The target is a GNAT family N-acetyltransferase from Pseudomonas.

Target sequence: MPMHTTEDMLKAEDRTHTFAVLLTEYLKEAFSYKRPAVTLGISPCTVCAKTAKYDLYFRVTPPSALDWESNTLVVSRIGFTQKRRGYGKDLMQFLTGVAPSLPYTHICIEQANLDAKAFGTKLGFTRLGESNNMLASVEEVLKHLR

Starting minibinder sequence: SQEEAREAFYRQRDEKNISLESRQAIYNYPFYIELEGDRLVFHLQGHSFTDKESFEAFVRENGLDALLPFADFLQ

A model of the two together, with the target as the first chain:
């Protein structure tokens, strides 16, 4: 399939910046932060946010790829200092809510540990083969958030 | 700082004349980079690498050779 042109890679970075802006506004409100520590990752198409309250890392893959990652928002790390406060579920409400704006149609929890697998299963994620990656469509997650 | 490391990554990519094919490969794989202290950590397909030789071996074993030029960014 066609490789990413220079223009495609710049558009992918613009898309990543859009996600970072949306995530910033979400975290400011959800955690009452003035500066929620949202930054672009070192590698292309990545966004991270790390404070005393959370540790989040996302890959915002370009839509031009033909594999599952092309239409998928990938959660590479999801951690909250205070457990069982609904923060993970609330984050998923955010991710599904902004999905049309980017866009993306799927969410992946990458390299999920046991807790993340249990969390993902409750929200309609299923394992990709024998991997530790969990995948769900945005629609499936929305059904489970209700 | 992470922003300084990001800028250095893009500058080195350009200075090393990394091919378009290799630049594109980062967008296609579960690959991301973190700064741990003052050194880079590469995360690729659920594995973490801080040294050049280990990263090169993994990339060759798994047919990800387009990523080999980035090995020089590690110690």
């Amino acid at each position: 399939m066609p490789m990413h042109t220079t223009e495609d890679m710049l558009k992918a970075e613009d898309r990543t910046h859009t996600f970072a802006v949306l995530l910033t506004e979400y975290l400011k409100e959800a955690f009452s932060y003035k500066r929620p520590a949202v930054t672009l990752g070192i590698s292309p198409c990545t966004v991270c946010a790390k404070t005393a309250k959370y540790d989040l890392y996302f890959r915002v893959t370009p839509p031009s790829a033909l594999d599952w990652e092309s239409n998928t928002l990938v959660v590479s790390r999801i951690g909250f200092t205070q457990k069982r406060r609904g923060y993970g579920k609330d984050l998923m409400q955010f991710l599904t809510g902004v999905a049309p704006s980017l866009p993306y149609t799927h969410i992946c929890i990458e390299q999920a540990n046991l807790d993340a697998k249990a969390f993902g299963t409750k929200l309609g994620f299923t394992r990709l083969g024998e991997s530790n990656n969990m995948l769900a469509s945005v629609e499936e997650v929305l059904k489970h958030l209700r | 700082s992470q922003e300084e490391a990001r800028e250095a990554f893009y500058r080195q990519r350009d200075e090393k004349n990394i091919s378009l094919e290799s630049r594109q490969a980062i967008y296609n794989y579960p690959f991301y980079i973190e700064l741990e202290g003052d050194r880079l950590v590469f995360h690729l397909q659920g594995h973490s690498f801080t040294d050049k030789e280990s990263f090169e071996a993994f990339v060759r074993e798994n047919g990800l050779d387009a990523l080999l030029p980035f090995a020089d960014f590690l110690q």

All structures and outcomes here are computed predictions, with no experimental confirmation.

What does E34Y, in the binder's first strand, do to the starting design? The modelled interaction gets weaker. Binder Glu34 rests against target Tyr57 and forms a salt bridge with target Arg77, while the tyrosine version cannot be placed reliably. Losing the negative charge is a plausible cause. The starting design remains the incumbent, the best so far.

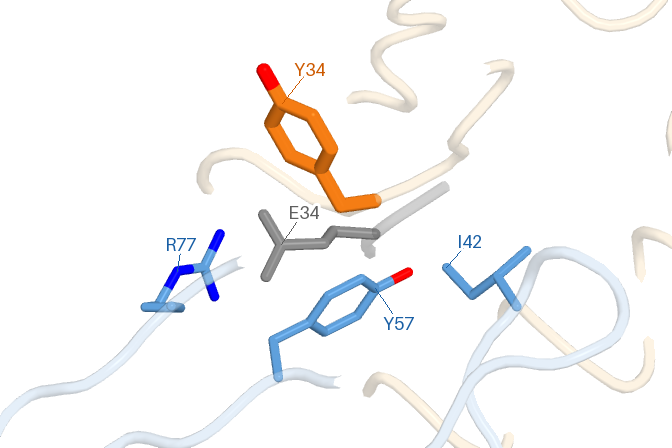
E34Y is shown with target Ile42, Tyr57 and Arg77; in close-ups the old side chain is gray, the new one orange and the target's residues blue. The close-ups each come from a single predicted structure, whose polar contacts are dashed; the text counts only contacts that most of the models share.

How does E21F+L40Y, in the binder's second helix and second strand, fare? Predicted binding is much weaker, and the incumbent stays. Binder Glu21 only grazes target Met3, as binder Leu40 does target Ile42. With both aromatic replacements, no dependable binding arrangement emerges. Such faint contacts do not explain the loss, and neither mutation can be singled out.

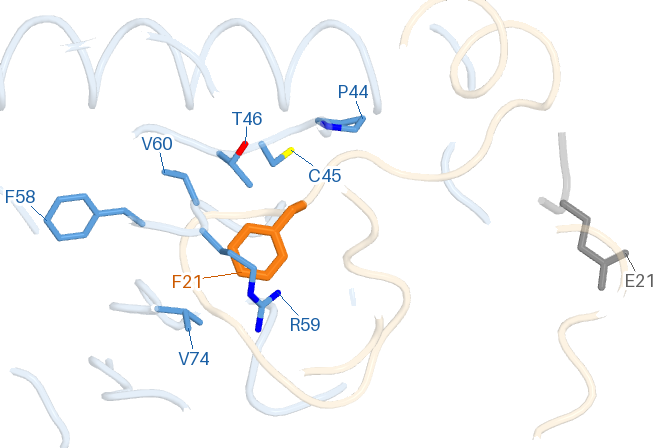
E21F is overlaid on the earlier design's pose, with target Pro44, Cys45 and Arg59.

What about N28F, in the loop after the binder's second helix? It is expected to hurt, and is dropped. Binder Asn28 hydrogen-bonds to target His4, which a phenylalanine side chain cannot do. That may matter, though the new complex is too uncertain to interpret.

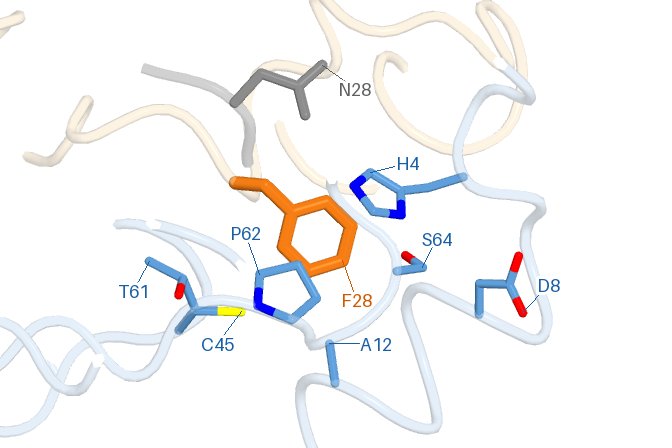
N28F is overlaid on the earlier design's pose, with target His4, Thr61 and Pro62.

Where does F9L+Y32F leave the design? It comes out far behind in the prediction and is discarded. Binder Phe9, in the first helix, lies against target Ile42 and Pro44, and binder Tyr32, in the first strand, against target Tyr57 and Ser76. The mutant has no trustworthy placement. Losing either the first ring or the second residue's hydroxyl could be responsible.

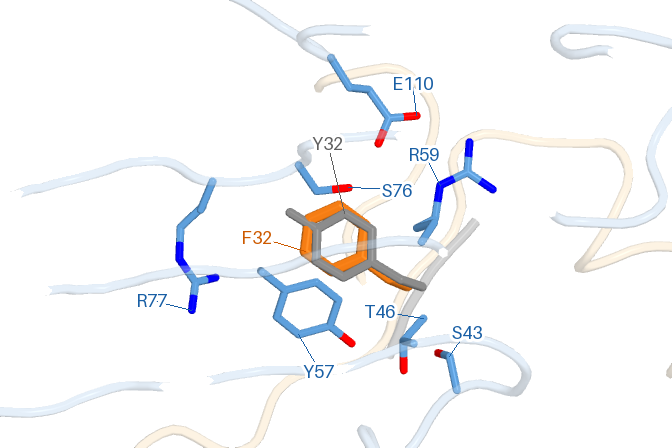
Y32F is shown with target Tyr57, Ser76 and Arg77.

What follows from Y27L, in the binder's second helix? Predicted binding is improved, and this design becomes the incumbent. Binder Tyr27 touches target His4, Met9, Pro44, Cys45 and Pro62, and leucine keeps all but Pro62. Elsewhere, binder Arg6 and Tyr10 lose their polar links to target Glu13, and binder Glu34 slips off target Tyr57. The contacts alone do not explain the gain, although a smaller hydrophobic side chain may settle more easily into this largely nonpolar patch.

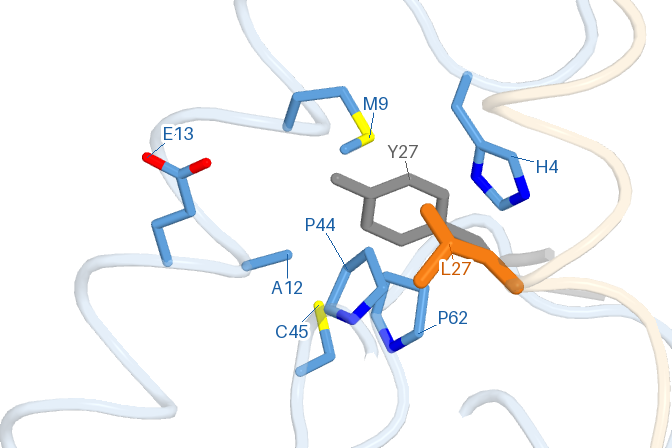
Y27L is shown with target His4, Met9, Pro44, Cys45 and Pro62.

How does the new incumbent respond to the loop mutation Q45R? Predicted binding is essentially unchanged, so Gln45 stays. Both glutamine and arginine merely brush target Gln111. Binder Arg6 and Tyr10 regain their links to target Glu13, and the backbone of binder Leu27 hydrogen-bonds to target Arg59, without a net benefit.

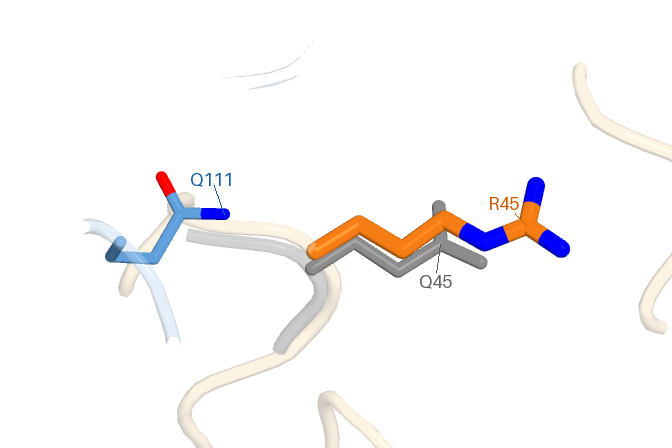
Q45R is shown with target Gln111.

What happens with P30S+I33V, in the binder's first strand and the loop before it? The modelled interaction gets much stronger, making this design the incumbent. Binder Ser30 keeps proline's contact with target Glu110 and adds a hydrogen bond to it. Binder Val33, like isoleucine, sits against target Ile42 and Ser43 and makes backbone hydrogen bonds to target Ser43 and Tyr57. Binder Tyr10 and Glu34 also recover their contacts with target Glu13 and Tyr57, respectively. A freer loop or a trimmer strand residue could help, but the credit cannot be divided.

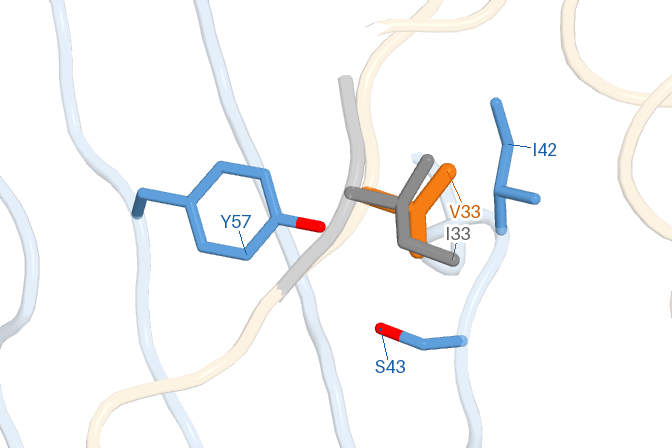
I33V is shown with target Ile42, Ser43 and Tyr57.

What is the effect of E21V, in the second helix? Predicted binding is sharply reduced, and the mutation is rejected. Binder Glu21 has no consistent contact with the target, yet the valine design cannot be positioned with confidence. Contacts offer no explanation. Both designs with a hydrophobic residue here fare badly, so glutamate may support the binder's own helix or its polar surface.

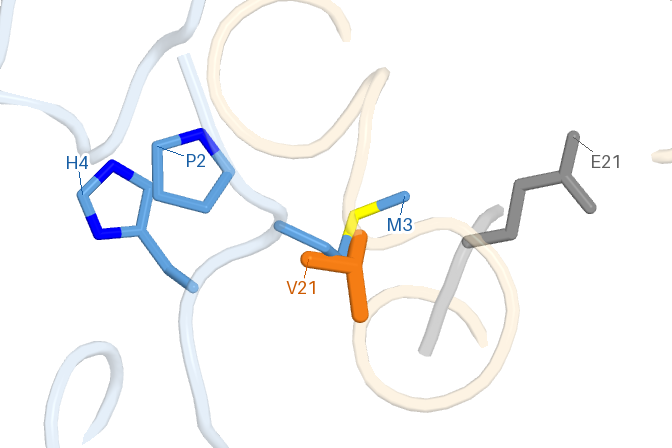
E21V is overlaid on the earlier design's pose, with target Pro2, Met3 and His4.

How does Q2Y+L20Y, in the binder's first and second helices, compare? It falls far behind the incumbent in the prediction. Binder Gln2 hydrogen-bonds to target Thr39 and the backbone of target Leu40, whereas tyrosine only lies against target Thr39, Gly41, Ile42 and Cys48. Binder residue 20 leaves target Met9 for Met3 and His4, hydrogen-bonding to the target backbone at His4 and Thr6. Binder Tyr10 also loses its bond to target Glu13. The new contacts apparently fail to replace the old, though either mutation could be at fault.

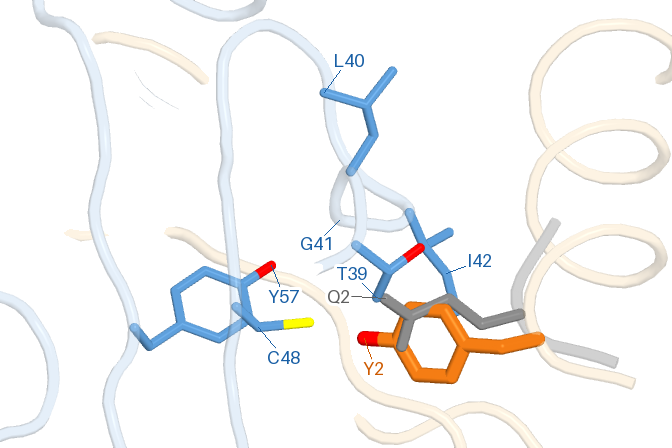
Q2Y is shown with target Thr39, Leu40, Ile42 and Cys48.

What does A5W do in the first helix? Predicted binding stays about level, and Ala5 is retained. Alanine and tryptophan both touch only target Ile42, suggesting that there is room for a large ring but little for it to gain.

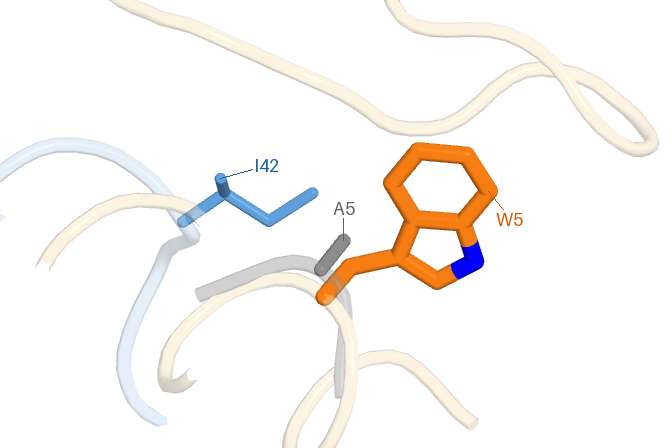
A5W is shown with target Ile42.

And V33L, in the first strand? It is expected to hurt badly, so Val33 remains. Valine nestles against target Ile42 and Ser43 while its backbone bonds to target Ser43 and Tyr57; with leucine, no convincing complex forms. Isoleucine and valine both branch at the beta carbon, which favors strand geometry. Leucine branches farther out and may disturb the backbone pairing.

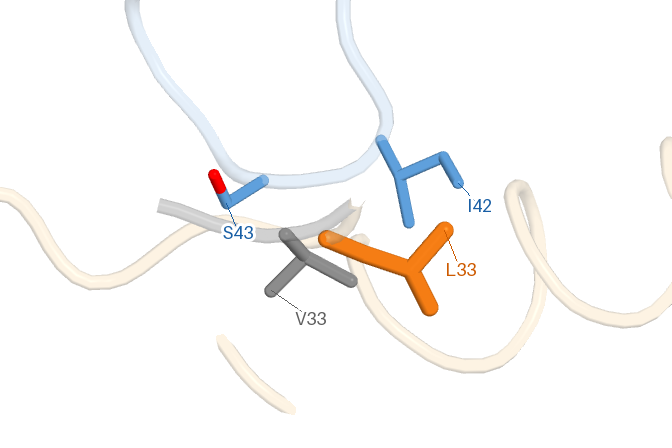
V33L is overlaid on the earlier design's pose, with target Ile42 and Ser43.

How does the loop mutation S30G turn out? Predicted binding is stronger, and this design takes over as the incumbent. Binder Gly30 gives up serine's hydrogen bond to target Glu110 and only skims that residue and target Arg59, while binder Phe9 gains contact with target Ser43. The hydrogen bond therefore seems dispensable. The progression from proline through serine to glycine fits a loop that benefits from backbone freedom or less bulk.

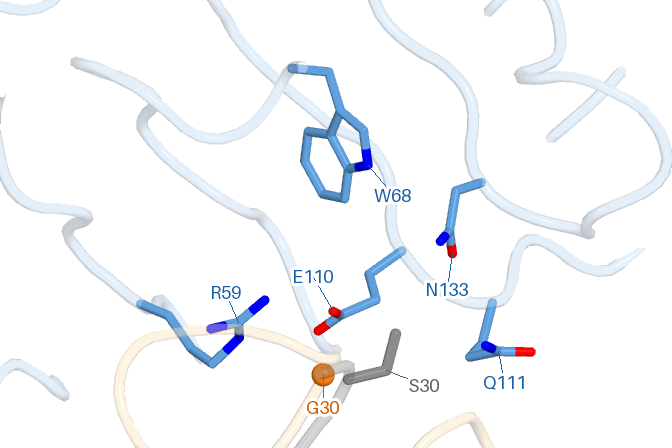
S30G is shown with target Arg59, Glu110 and Gln111.

What comes of R23Y+L27I, both in the second helix? The modelled interaction gets far weaker, and the pair is discarded. Binder residue 23 moves from target Met9 to Pro44. Binder Ile27 keeps target Met9, Cys45 and Pro62 but loses leucine's contact with Pro44 and its backbone bond to target Arg59. Binder Leu20 also leaves Met9. The helix seems less well seated, although the two mutations cannot be judged separately.

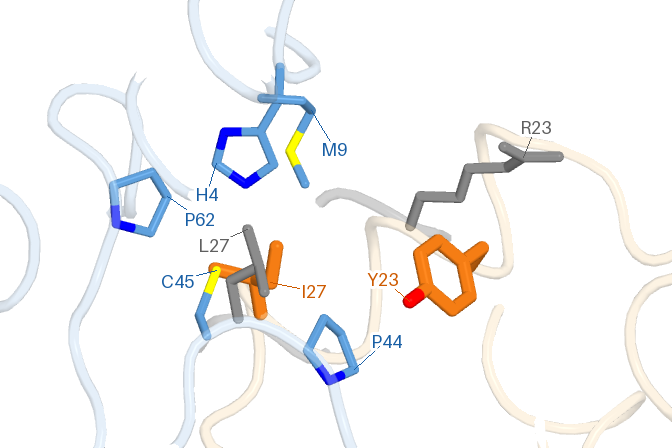
R23Y+L27I is shown with target Met9, Pro44, Cys45 and Pro62.

What about Q2H, in the first helix? Predicted binding is about the same, and Gln2 stays. Histidine keeps glutamine's hydrogen bond to the backbone of target Leu40 and touches target Thr39, Gly41 and Ile42, but no longer hydrogen-bonds to Thr39. The backbone bond, absent with tyrosine, may be the more useful one.

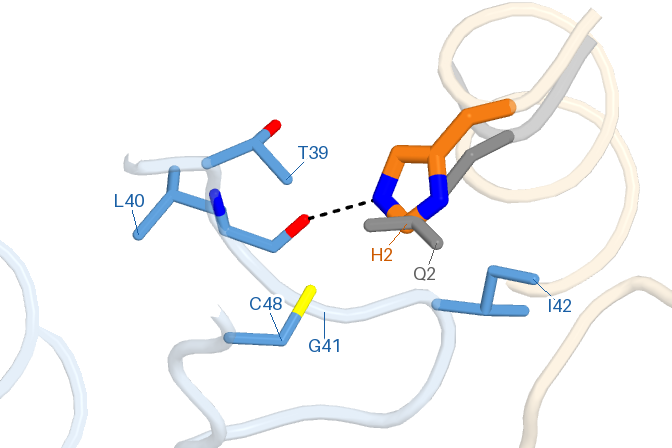
Q2H is shown with target Thr39, Leu40, Gly41 and Ile42.

How does E34Q fare in the first strand? Predicted binding is reduced, and the incumbent holds. Glutamine still rests on target Tyr57 but cannot form the salt bridge to target Arg77. Binder Tyr32 trades its hydrogen bond to Arg77 for simple contact, and binder Tyr10 loses its packing against target Glu13. Since glutamine is nearly glutamate's shape and tyrosine also comes out behind, the charge is probably what counts.

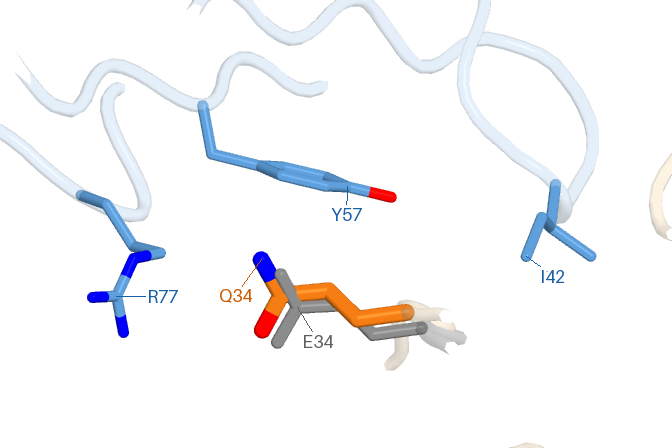
E34Q is shown with target Ile42, Tyr57 and Arg77.

What does Y10H do in the first helix? Predicted binding is much weaker, so Tyr10 is kept. Tyrosine hydrogen-bonds to target Glu13 and lies against it and target Pro44. Histidine keeps Pro44 but bonds to the backbone of target Ile42 instead, and binder Phe9 loses target Ser43. The shorter side chain probably cannot span Pro44 and Glu13.

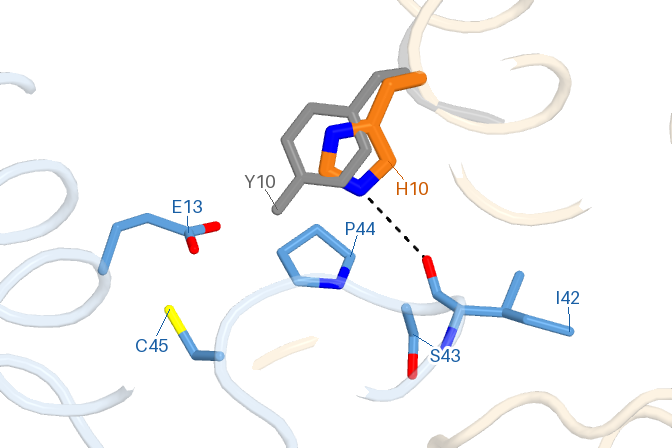
Y10H is shown with target Glu13, Ile42 and Pro44.

What is the result of R6I, in the same helix? This design comes out far behind in the prediction and is not kept. Binder Arg6 lies along target Leu40 and Ile42 and hydrogen-bonds to the backbone of target Gly41. The isoleucine design has no reliable placement, plausibly because its side chain lacks both arginine's reach and its hydrogen-bond donors.

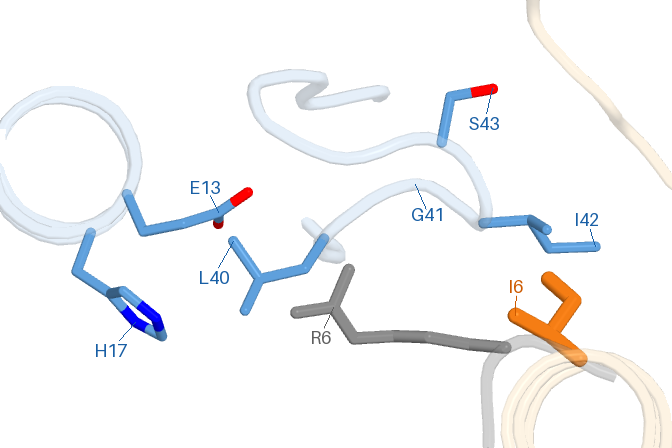
R6I is shown with target Leu40, Gly41 and Ile42.

The best design overall is the S30G incumbent, which differs from the start by Y27L+P30G+I33V. Its predicted binding is far stronger, and its interface is modelled with confidence.

Final sequence: SQEEAREAFYRQRDEKNISLESRQAILNYGFYVELEGDRLVFHLQGHSFTDKESFEAFVRENGLDALLPFADFLQ

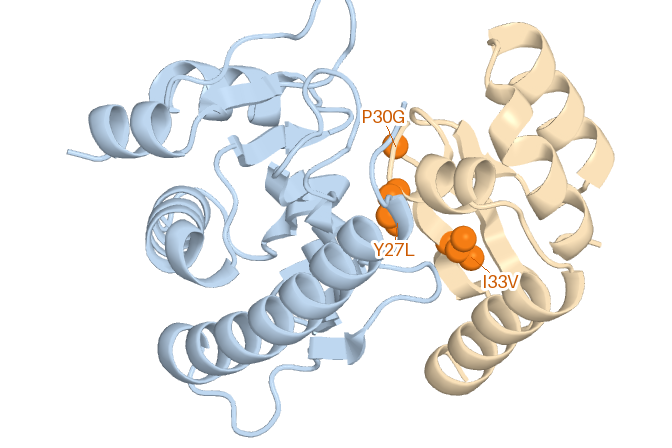
The whole final complex is shown with the target pale blue, the binder pale orange and the side chains that differ from the start as orange spheres.

Against this target, the predictions favor a binder that grips the stretch from Thr39 to Cys45. In the binder's first helix, that means a hydrogen-bond donor such as glutamine or histidine at position 2, arginine at 6, and tyrosine at 10 reaching target Glu13, with Phe9 covering target Ile42 and Pro44. In the second helix, they favor leucine over tyrosine at 27, against target Met9, Pro44, Cys45 and Pro62, with Leu20 and Arg23 also meeting Met9. The following loop does best with Asn28 kept and glycine at 30. The first strand wants a beta-branched residue at 33, bonding through its backbone to target Ser43 and Tyr57, flanked by Tyr32 and a negatively charged Glu34 facing target Arg77.

The predictions argue against neutralizing binder position 34, placing leucine at 33, shortening the side chains at 6 or 10, or making 21 hydrophobic. Extra bulk at 5 and a positive charge at 45 bring no expected benefit, and no design that introduces an aromatic residue comes out ahead.